Side-chain changes in a nanobody designed against ribosome-binding factor A

A phenylalanine on a β-strand of ribosome-binding factor A, from the Patescibacteria group, marked the site examined here. Small hydrophobic side chains and several acidic residues lay around it, offering a binder both nonpolar surface and negative charge.

Target sequence: MFKKEKSQRQKRVSELIRQIASDFINTETNKTSLITVTHVDVAPNLSQAVLFVTVFPESAEESALNFLKRKRSEIKHAVKKNTKMKRIPFFDFEIDQGEKNHQKIEEISIKSRSKK

Starting nanobody (VHH) sequence: EVQLVESGGGLVQAGGSLRLSCAASGSVSIRLLQRWYRQAPGKQRELVASIRSDGVTYYVDSVKGRFTISRDNAENTLYLQMNSLKPEDTAVYYCWDRIWRDGKNKYWGQGTQVTVSS

Co-folded model of the target and the binder:
């Protein structure tokens, strides 16, 4: 029981952060890369969160990570504004290595369809 | 401070196997992400395999089906089982760990040499 309650809270917080961060990135998007938040992991004590991202093109990964780190305070503000969370985690970022090839194919397909 | 120490490297003939270990010492928190990298002479360090806290793994194409990343959280140890070794696997192998802590939260091991002879 204890682990399931804690795990559900972490999952709820993770999904809230994923949605809000995705919306923020969508609003702040530039024309040079596509950044997608694929997974969020939250520390057990909810003090930190790591956003796993994919970046297209892959050559833009370092610049995308630097952009996200520079926008950390704005992402934190967006989460605070759009949730009732008592404590907002510190955000950090990692490239989602396991999702890279799958998403690269999926995003190319989506772009082709949306050109209609 | 967390220290990572690799072991299990050595000289092995092509087709052979080695098991690398990476033991963490010091004040170890819950882990988020662990990786193996390798660096051949004159080349850039490259990712070999990774494992997330939820068990999701990734392997570079050149090692898929031959290498297995795993961990023992009770022993604070990361493993890389390397089977069907090839001369092109010759490199210094490094473990890398990302943990949940404030401040410095990413750590490198010092490396262990793997040499695969033909």
């Amino acid at each position: 029981m204890f682990k399931k309650e804690k795990s559900q809270r972490q999952k709820r917080v993770s999904e809230l952060i994923r949605q809000i961060a995705s919306d923020f990135i969508n609003t702040e998007t530039n024309k040079t890369s596509l950044i997608t938040v694929t997974h969020v992991d939250v520390a057990p004590n909810l003090s930190q969160a790591v956003l796993f991202v994919t970046v297209f093109p892959e050559s833009a990964e370092e610049s995308a990570l630097n952009f996200l780190k520079r926008k950390r305070s704005e992402i934190k503000h967006a989460v605070k504004k759009n949730t009732k969370m008592k404590r907002i985690p510190f955000f950090d970022f990692e490239i989602d290595q396991g999702e890279k090839n799958h998403q690269k194919i999926e995003e190319i397909s989506i772009k082709s369809r949306s050109k209609k | 401070e967390v220290q990572l120490v690799e072991s299990g490297g050595g000289l092995v003939q092509a087709g052979g196997s080695l098991r690398l270990s990476c033991a963490a010492s010091g004040s170890v928190s819950i882990r988020l992400l662990q990786r193996w990298y390798r660096q051949a002479p004159g080349k850039q360090r490259e990712l070999v395999a990774s494992i997330r806290s939820d068990g999701v793994t990734y392997y570079v194409d050149s090692v898929k089906g031959r290498f297995t990343i795993s961990r023992d959280n009770a022993e604070n140890t990361l493993y890389l089982q390397m089977n069907s070794l090839k001369p092109e696997d010759t490199a210094v192998y490094y473990c890398w760990d990302r943990i949940w802590r404030d401040g410095k939260n990413k750590y490198w091991g010092q490396g262990t040499q793997v040499t695969v002879s033909s």

All structures and changes in binding described here were predicted by computation, and none was observed experimentally. Residues were numbered sequentially along each chain, not by an antibody scheme. Every mutation was made in the nanobody, and each mutant was built on and compared with the best design so far, initially the starting sequence.

The first mutant combined Y58H in CDR2 with W100E in CDR3. Y58 had rested against target Q97 and G98, while W100 had covered a broad target patch formed by D41, V42, A43, P44, Q48, A49 and V50. The pair was predicted to be severely damaging. The mutant could not be placed reliably on the target, so no new contacts could be assigned. Glutamate was probably a poor substitute for a large ring on a mostly nonpolar patch that already held an acid.

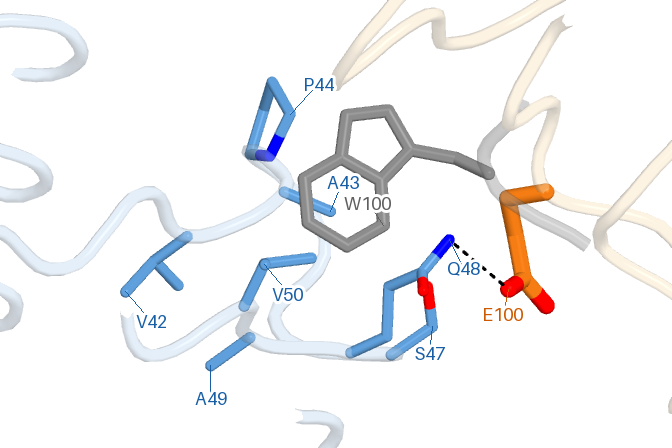
W100E near target V42, A43, P44, Q48 and V50, with the old side chain in gray, the new one in orange and target residues in blue. In every panel, a dashed line is a polar contact in that particular model; the discussion ignores those that don't recur across predictions.

L32F in CDR1 was next paired with R98Y in CDR3. L32 had touched target D41, V50 and F52, the phenylalanine marking the site, and R98 had formed salt bridges with target D92 and E94. The mutations were predicted to be tolerated, with no clear gain, and were not kept. F32 exchanged F52 for Q48, while Y98 lay against V50, D92 and E94 and hydrogen-bonded to Q48 and D92. Nanobody W100 shifted away from D41, V42 and V50 toward N45 and S47. A new salt bridge from nanobody K106 to E94 may have helped offset the missing arginine.

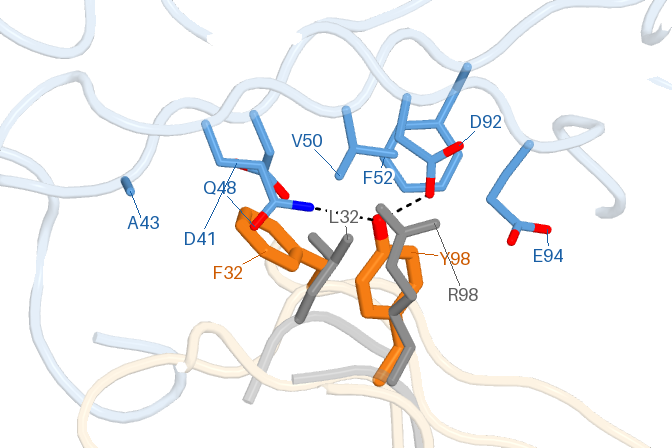
R98Y and L32F with target D41, Q48, V50, F52, D92 and E94.

Y58N and W100R replaced the tyrosine beside target Q97 and G98 and the tryptophan on the patch around target A43. This mutant came out far behind in the prediction, with no dependable binding arrangement. A positive charge at position 100 thus fared no better than a negative one, although the loss of Y58 could have accounted for either result.

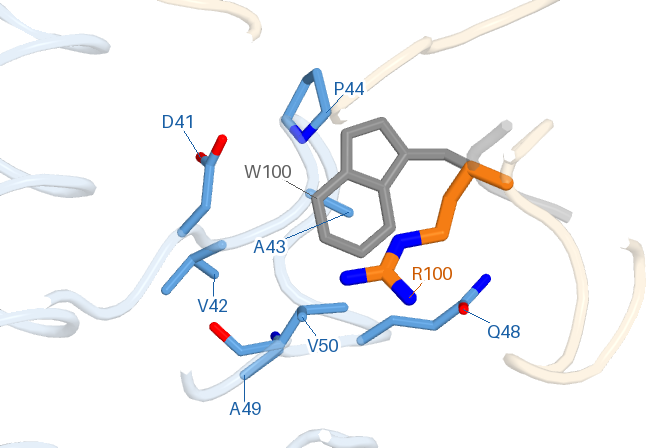
W100R, laid onto the earlier design's pose, with target D41, V42, A43, P44 and V50.

Another mutant carried L32I and R98Y, altering the leucine on target D41, V50 and F52 and the arginine paired with target D92 and E94. It came out level in the prediction and was set aside. I32 touched only V50. Y98 met V50 and E94 and hydrogen-bonded to D92, and nanobody K106 again reached E94. The gains and losses appeared to cancel.

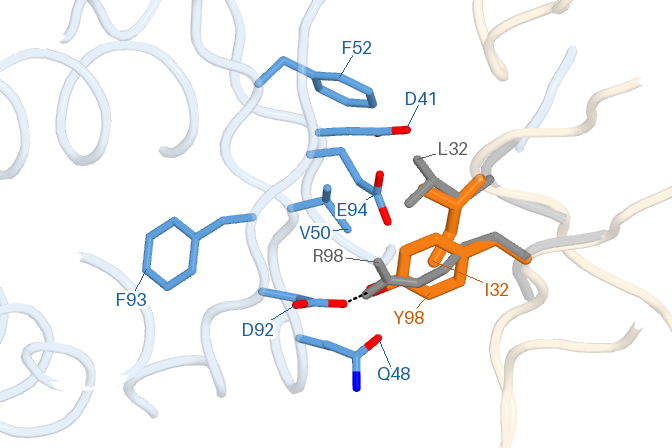
R98Y and L32I beside target D41, V50, F52, D92 and E94.

Y58L was then combined with R101K in CDR3. Y58 had contacted target Q97 and G98, and R101 had used its backbone to hydrogen-bond to target Q48. The combination was predicted to be highly damaging and gave no trustworthy complex. Because lysine retained both the charge and the backbone groups of arginine, removal of the tyrosine was the likelier cause.

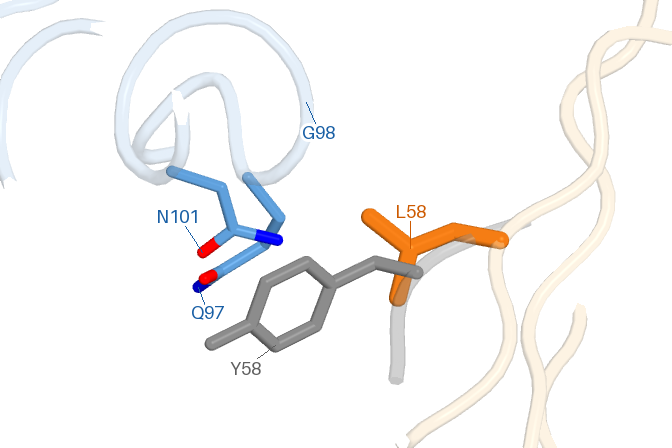
Y58L with target Q97, G98 and N101.

L33F and Y58D changed a CDR1 leucine that had leaned on target E94 and the tyrosine at target Q97 and G98. The mutant fell far behind in the prediction, and its position on the target was uncertain. Aspartate offered little packing surface and may have been repelled by the acidic site, though the bulkier residue at position 33 could also have interfered.

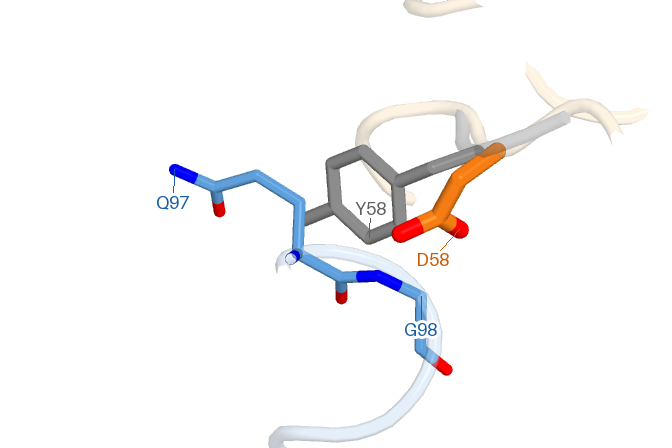
Y58D, laid onto the earlier design's pose, with target Q97 and G98.

L33R and Y58E replaced the same residues, which had touched target E94 and target Q97 and G98, respectively. These mutations were also predicted to be severely damaging, again without a reliable placement. Arginine could in principle have paired with E94, but nothing suggested that it compensated for an acid in place of Y58.

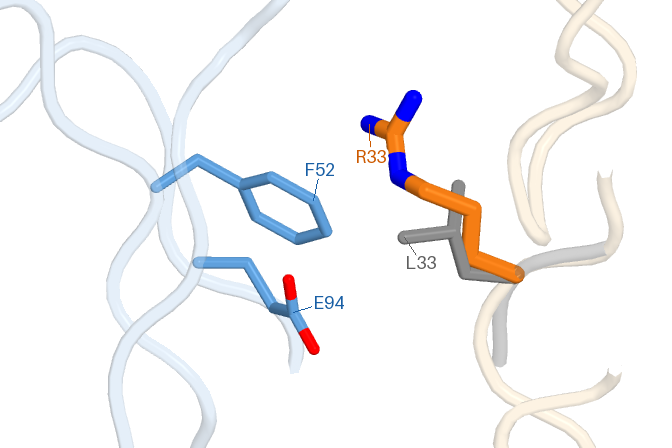
L33R, laid onto the earlier design's pose, with target F52 and E94.

L32V was introduced with R98Y, changing the leucine that had touched target D41, V50 and F52 and the arginine that had bridged to target D92 and E94. This mutant came out ahead in the prediction and became the best design so far. V32 retained D41 and F52, while Y98 covered V50 and E94 and hydrogen-bonded to D92. Nanobody K106 gained a salt bridge to E94, which nanobody L33 no longer touched, and nanobody W100 and N105 gained hydrogen bonds to D41 and Q48, respectively. Only position 32 distinguished this mutant from the earlier R98Y mutants, so valine suited Y98 better than phenylalanine or isoleucine did. Its smaller side chain may have left V50 to the tyrosine while staying against F52.

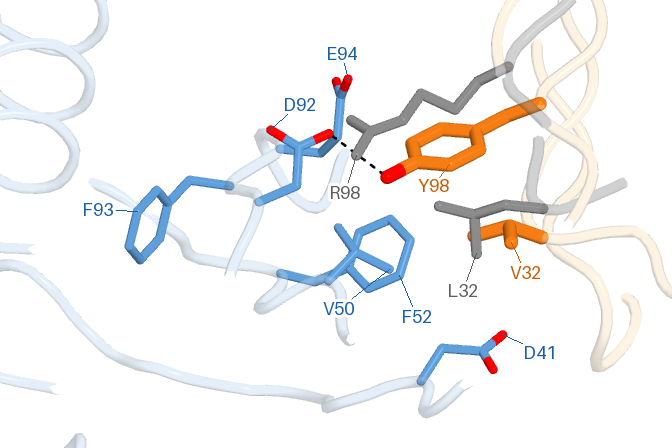
R98Y and L32V among target D41, V50, F52, D92 and E94.

With V32 and Y98 carried forward, V28I enlarged a CDR1 residue that had made no lasting contact with the target. It was predicted to be tolerated without benefit and was not retained. I28 likewise made no stable contact, which probably explained the lack of effect.

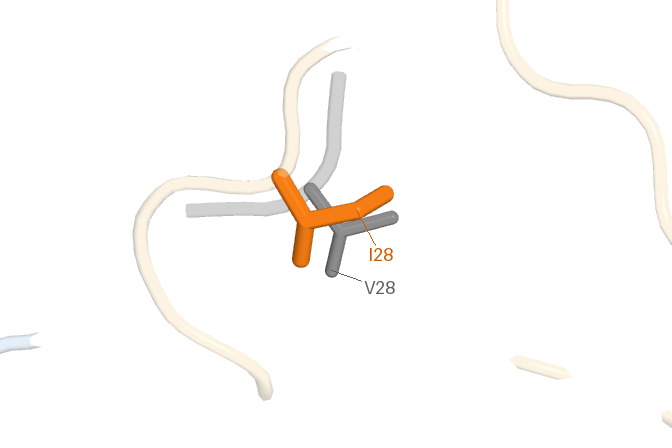
V28I, with no target residue close enough to be drawn.

V56Q and Y58L were made together in CDR2. In the best design so far, V56 had touched target G98, and Y58 had lain against target Q97 and N101. The mutant came out far behind in the prediction. The nanobody shifted on the target, Q56 found no steady partner, L58 only grazed G98, and nanobody W100 lost its hydrogen bond to D41. Leucine may have been unable to replace the flat ring against this target helix, although the two mutations were not separated.

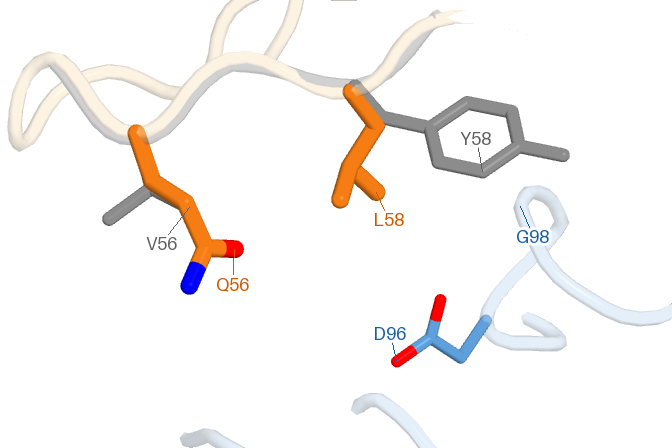
Y58L and V56Q near target D96 and G98, with the old binder laid onto the new pose.

K106R changed the CDR3 lysine that had formed salt bridges with target D92 and E94. It was predicted to be advantageous and was carried forward. R106 preserved both bridges, pressed against E94 and added a hydrogen bond to the backbone of target F93. Nearby, nanobody W96 gained contact with E94 and Y98 packed against D92, though the W100 hydrogen bond to D41 disappeared. The broad guanidinium group probably helped by reaching the acids and the backbone at once.

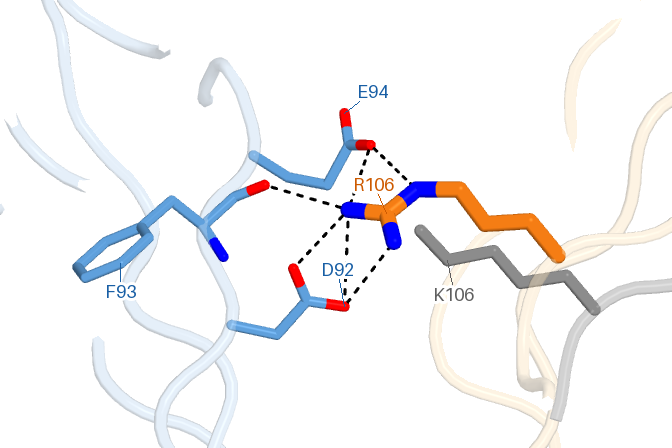
K106R with target D92, F93 and E94.

V56T placed a hydroxyl on the CDR2 residue that had touched target G98. The mutant came out about even in the prediction and was not adopted. T56 lost steady contact, but nanobody Y58 took up G98 and nanobody L33 reached F52, while Y98 slipped off E94. The valine's contact therefore seemed dispensable while Y58 was present.

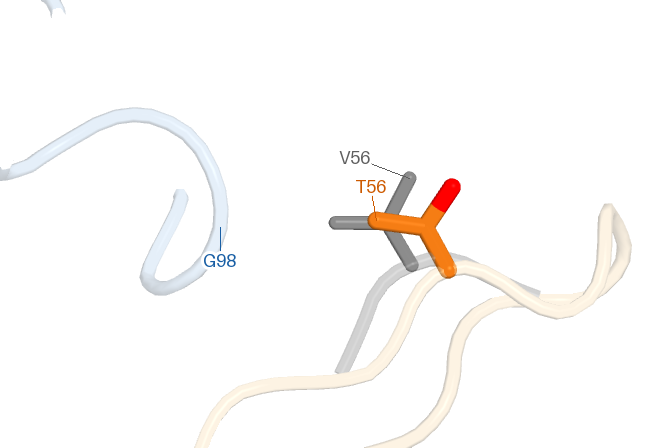
V56T beside target G98.

R31Q in CDR1 was paired with T57Y in CDR2. R31 had lacked a consistent target partner, and T57 had only brushed target N101. The pair was predicted to be advantageous, and both mutations entered the best design so far. Q31 lay against M1 and F2 at the target's N-terminus and hydrogen-bonded to the M1 backbone through both its side chain and its own backbone. Nanobody S29 added a backbone hydrogen bond to M1, whereas Y57 made only glancing contact with G98. These contacts pointed to Q31, perhaps because a neutral amide suited the lysine-rich terminus better than arginine, but neither mutation was tested alone.

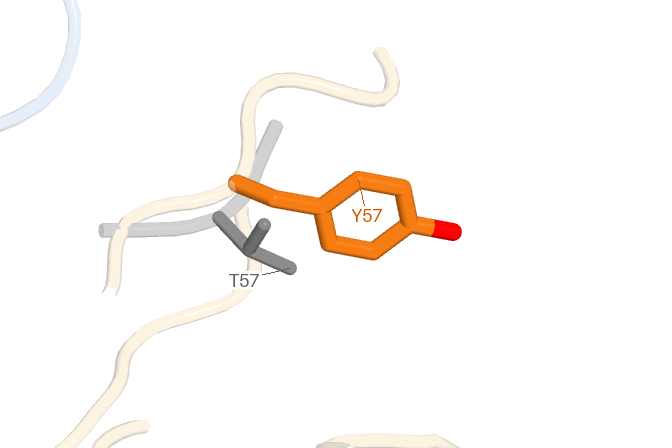
T57Y, with no target residue near enough to be shown.

Y98R and R106K restored two starting residues. Y98 had touched target V50 and hydrogen-bonded to target D92, and R106 had engaged target D92, E94 and the F93 backbone. The reversion came out far behind in the prediction. R98 bridged to both acids, but K106 held only D92, and nanobody S29, I30 and Q31 lost contacts with target M1, K3 and F2, respectively. Extra positive charge was apparently less useful than well-placed charge, and the loosened N-terminus may have added to the cost.

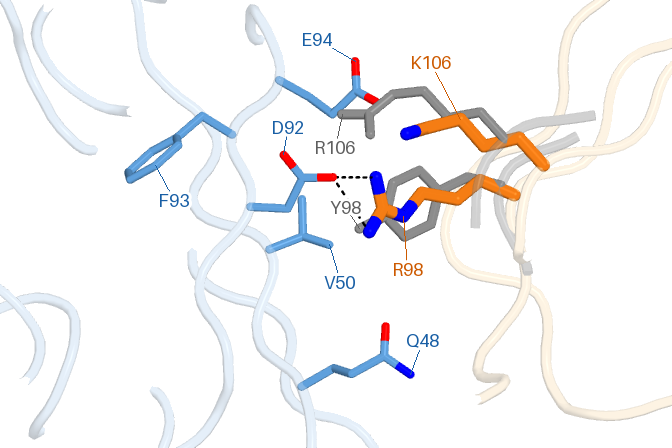
Y98R and R106K with target V50, D92, F93 and E94.

R106W replaced only the arginine that had linked target D92, E94 and the F93 backbone. It was predicted to be strongly damaging. W106 scarcely reached D92, and the bond between nanobody S29 and target M1 was lost. An uncharged indole could not form the salt bridges available to lysine or arginine, which likely explained much of the decline.

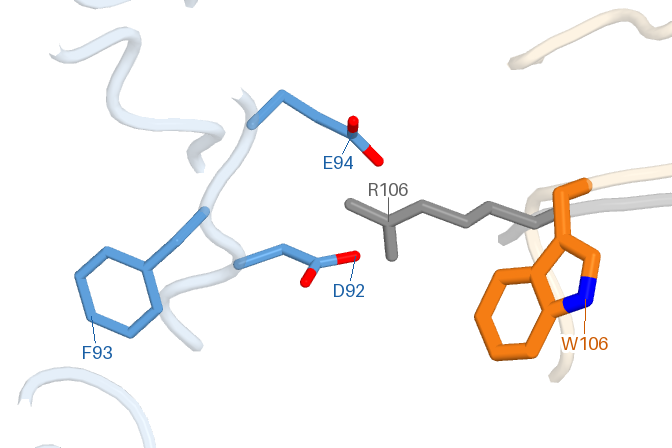
R106W beside target D92, F93 and E94.

S53M in CDR2 was combined with W96N in CDR3. S53 had sat against target F2, while nanobody W96 had made marginal contact with target E94. This mutant finished far behind in the prediction. M53 touched target D41 instead, N96 had no stable partner, and CDR1 lost contacts with target M1, F2 and K3. Methionine may have crowded out F2, or removal of the tryptophan may have unsettled CDR3.

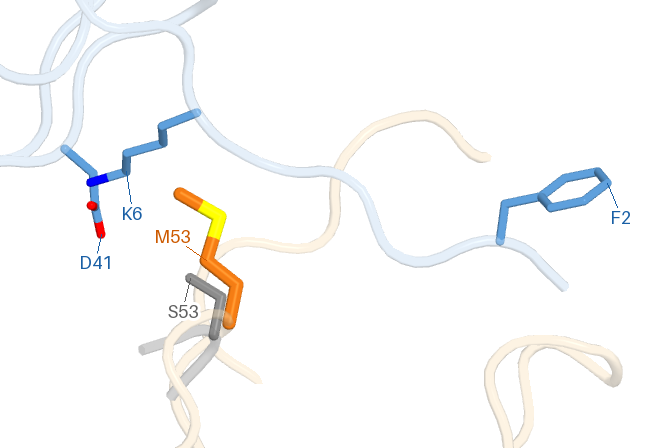
S53M with target F2, K6 and D41.

Y98W enlarged the ring that had contacted target V50 and D92 and hydrogen-bonded to the latter. It was predicted to be damaging, though less severely than the preceding mutant. W98 touched V50, D92 and E94 but made no hydrogen bond to D92, and nanobody R35 lost its bond to the backbone of target I95. The added surface apparently did not repay the lost polar interactions.

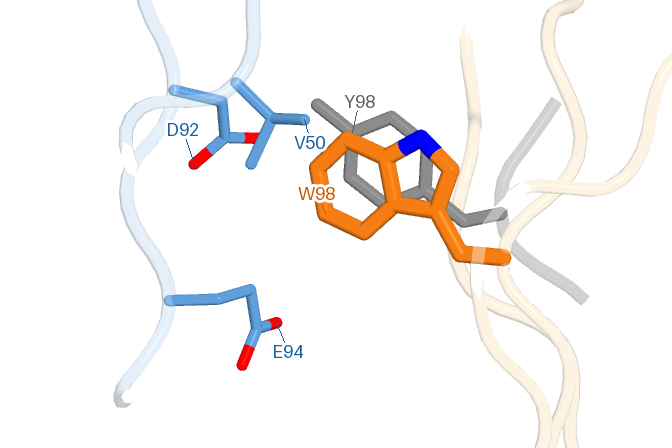
Y98W with target V50, D92 and E94.

The best design overall carried R31Q, L32V, T57Y, R98Y and K106R. It came out far ahead of the starting nanobody in the prediction, and its interface was modelled with confidence.

Final nanobody sequence: EVQLVESGGGLVQAGGSLRLSCAASGSVSIQVLQRWYRQAPGKQRELVASIRSDGVYYYVDSVKGRFTISRDNAENTLYLQMNSLKPEDTAVYYCWDYIWRDGKNRYWGQGTQVTVSS

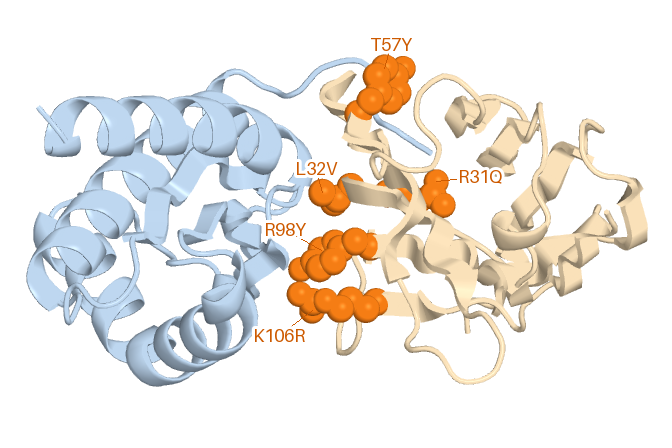
The final complex, with the target in pale blue, the nanobody in pale orange and side chains that differ from the start as orange spheres.

Taken together, the predictions favored a binder with aromatic side chains at positions 100 and 58: tryptophan across the target patch around A43 and V50, and tyrosine against the target helix at Q97. Neither was changed alone, but every mutant lacking Y58 fell far behind, whereas the case for W100 rested mainly on its broad contacts. The target's acids were best met by arginine at 106 for D92, E94 and the F93 backbone, supported by the unvaried nanobody R35 at E94 and R52 at D96. Tyrosine at 98 supplied both a ring for V50 and a hydroxyl for D92, and worked best with a compact valine at 32 against D41 and F52. At the target's N-terminus, the favored arrangement had glutamine at 31 bonding to M1 and a small serine at 53 beside F2, although neither effect was isolated. Conservative changes at 28 and 56 mattered little. The predictions argued against replacing Y58, placing a charge at 100, removing the charge at 106, enlarging Y98 to tryptophan, or combining a bulkier residue at 53 with the loss of W96.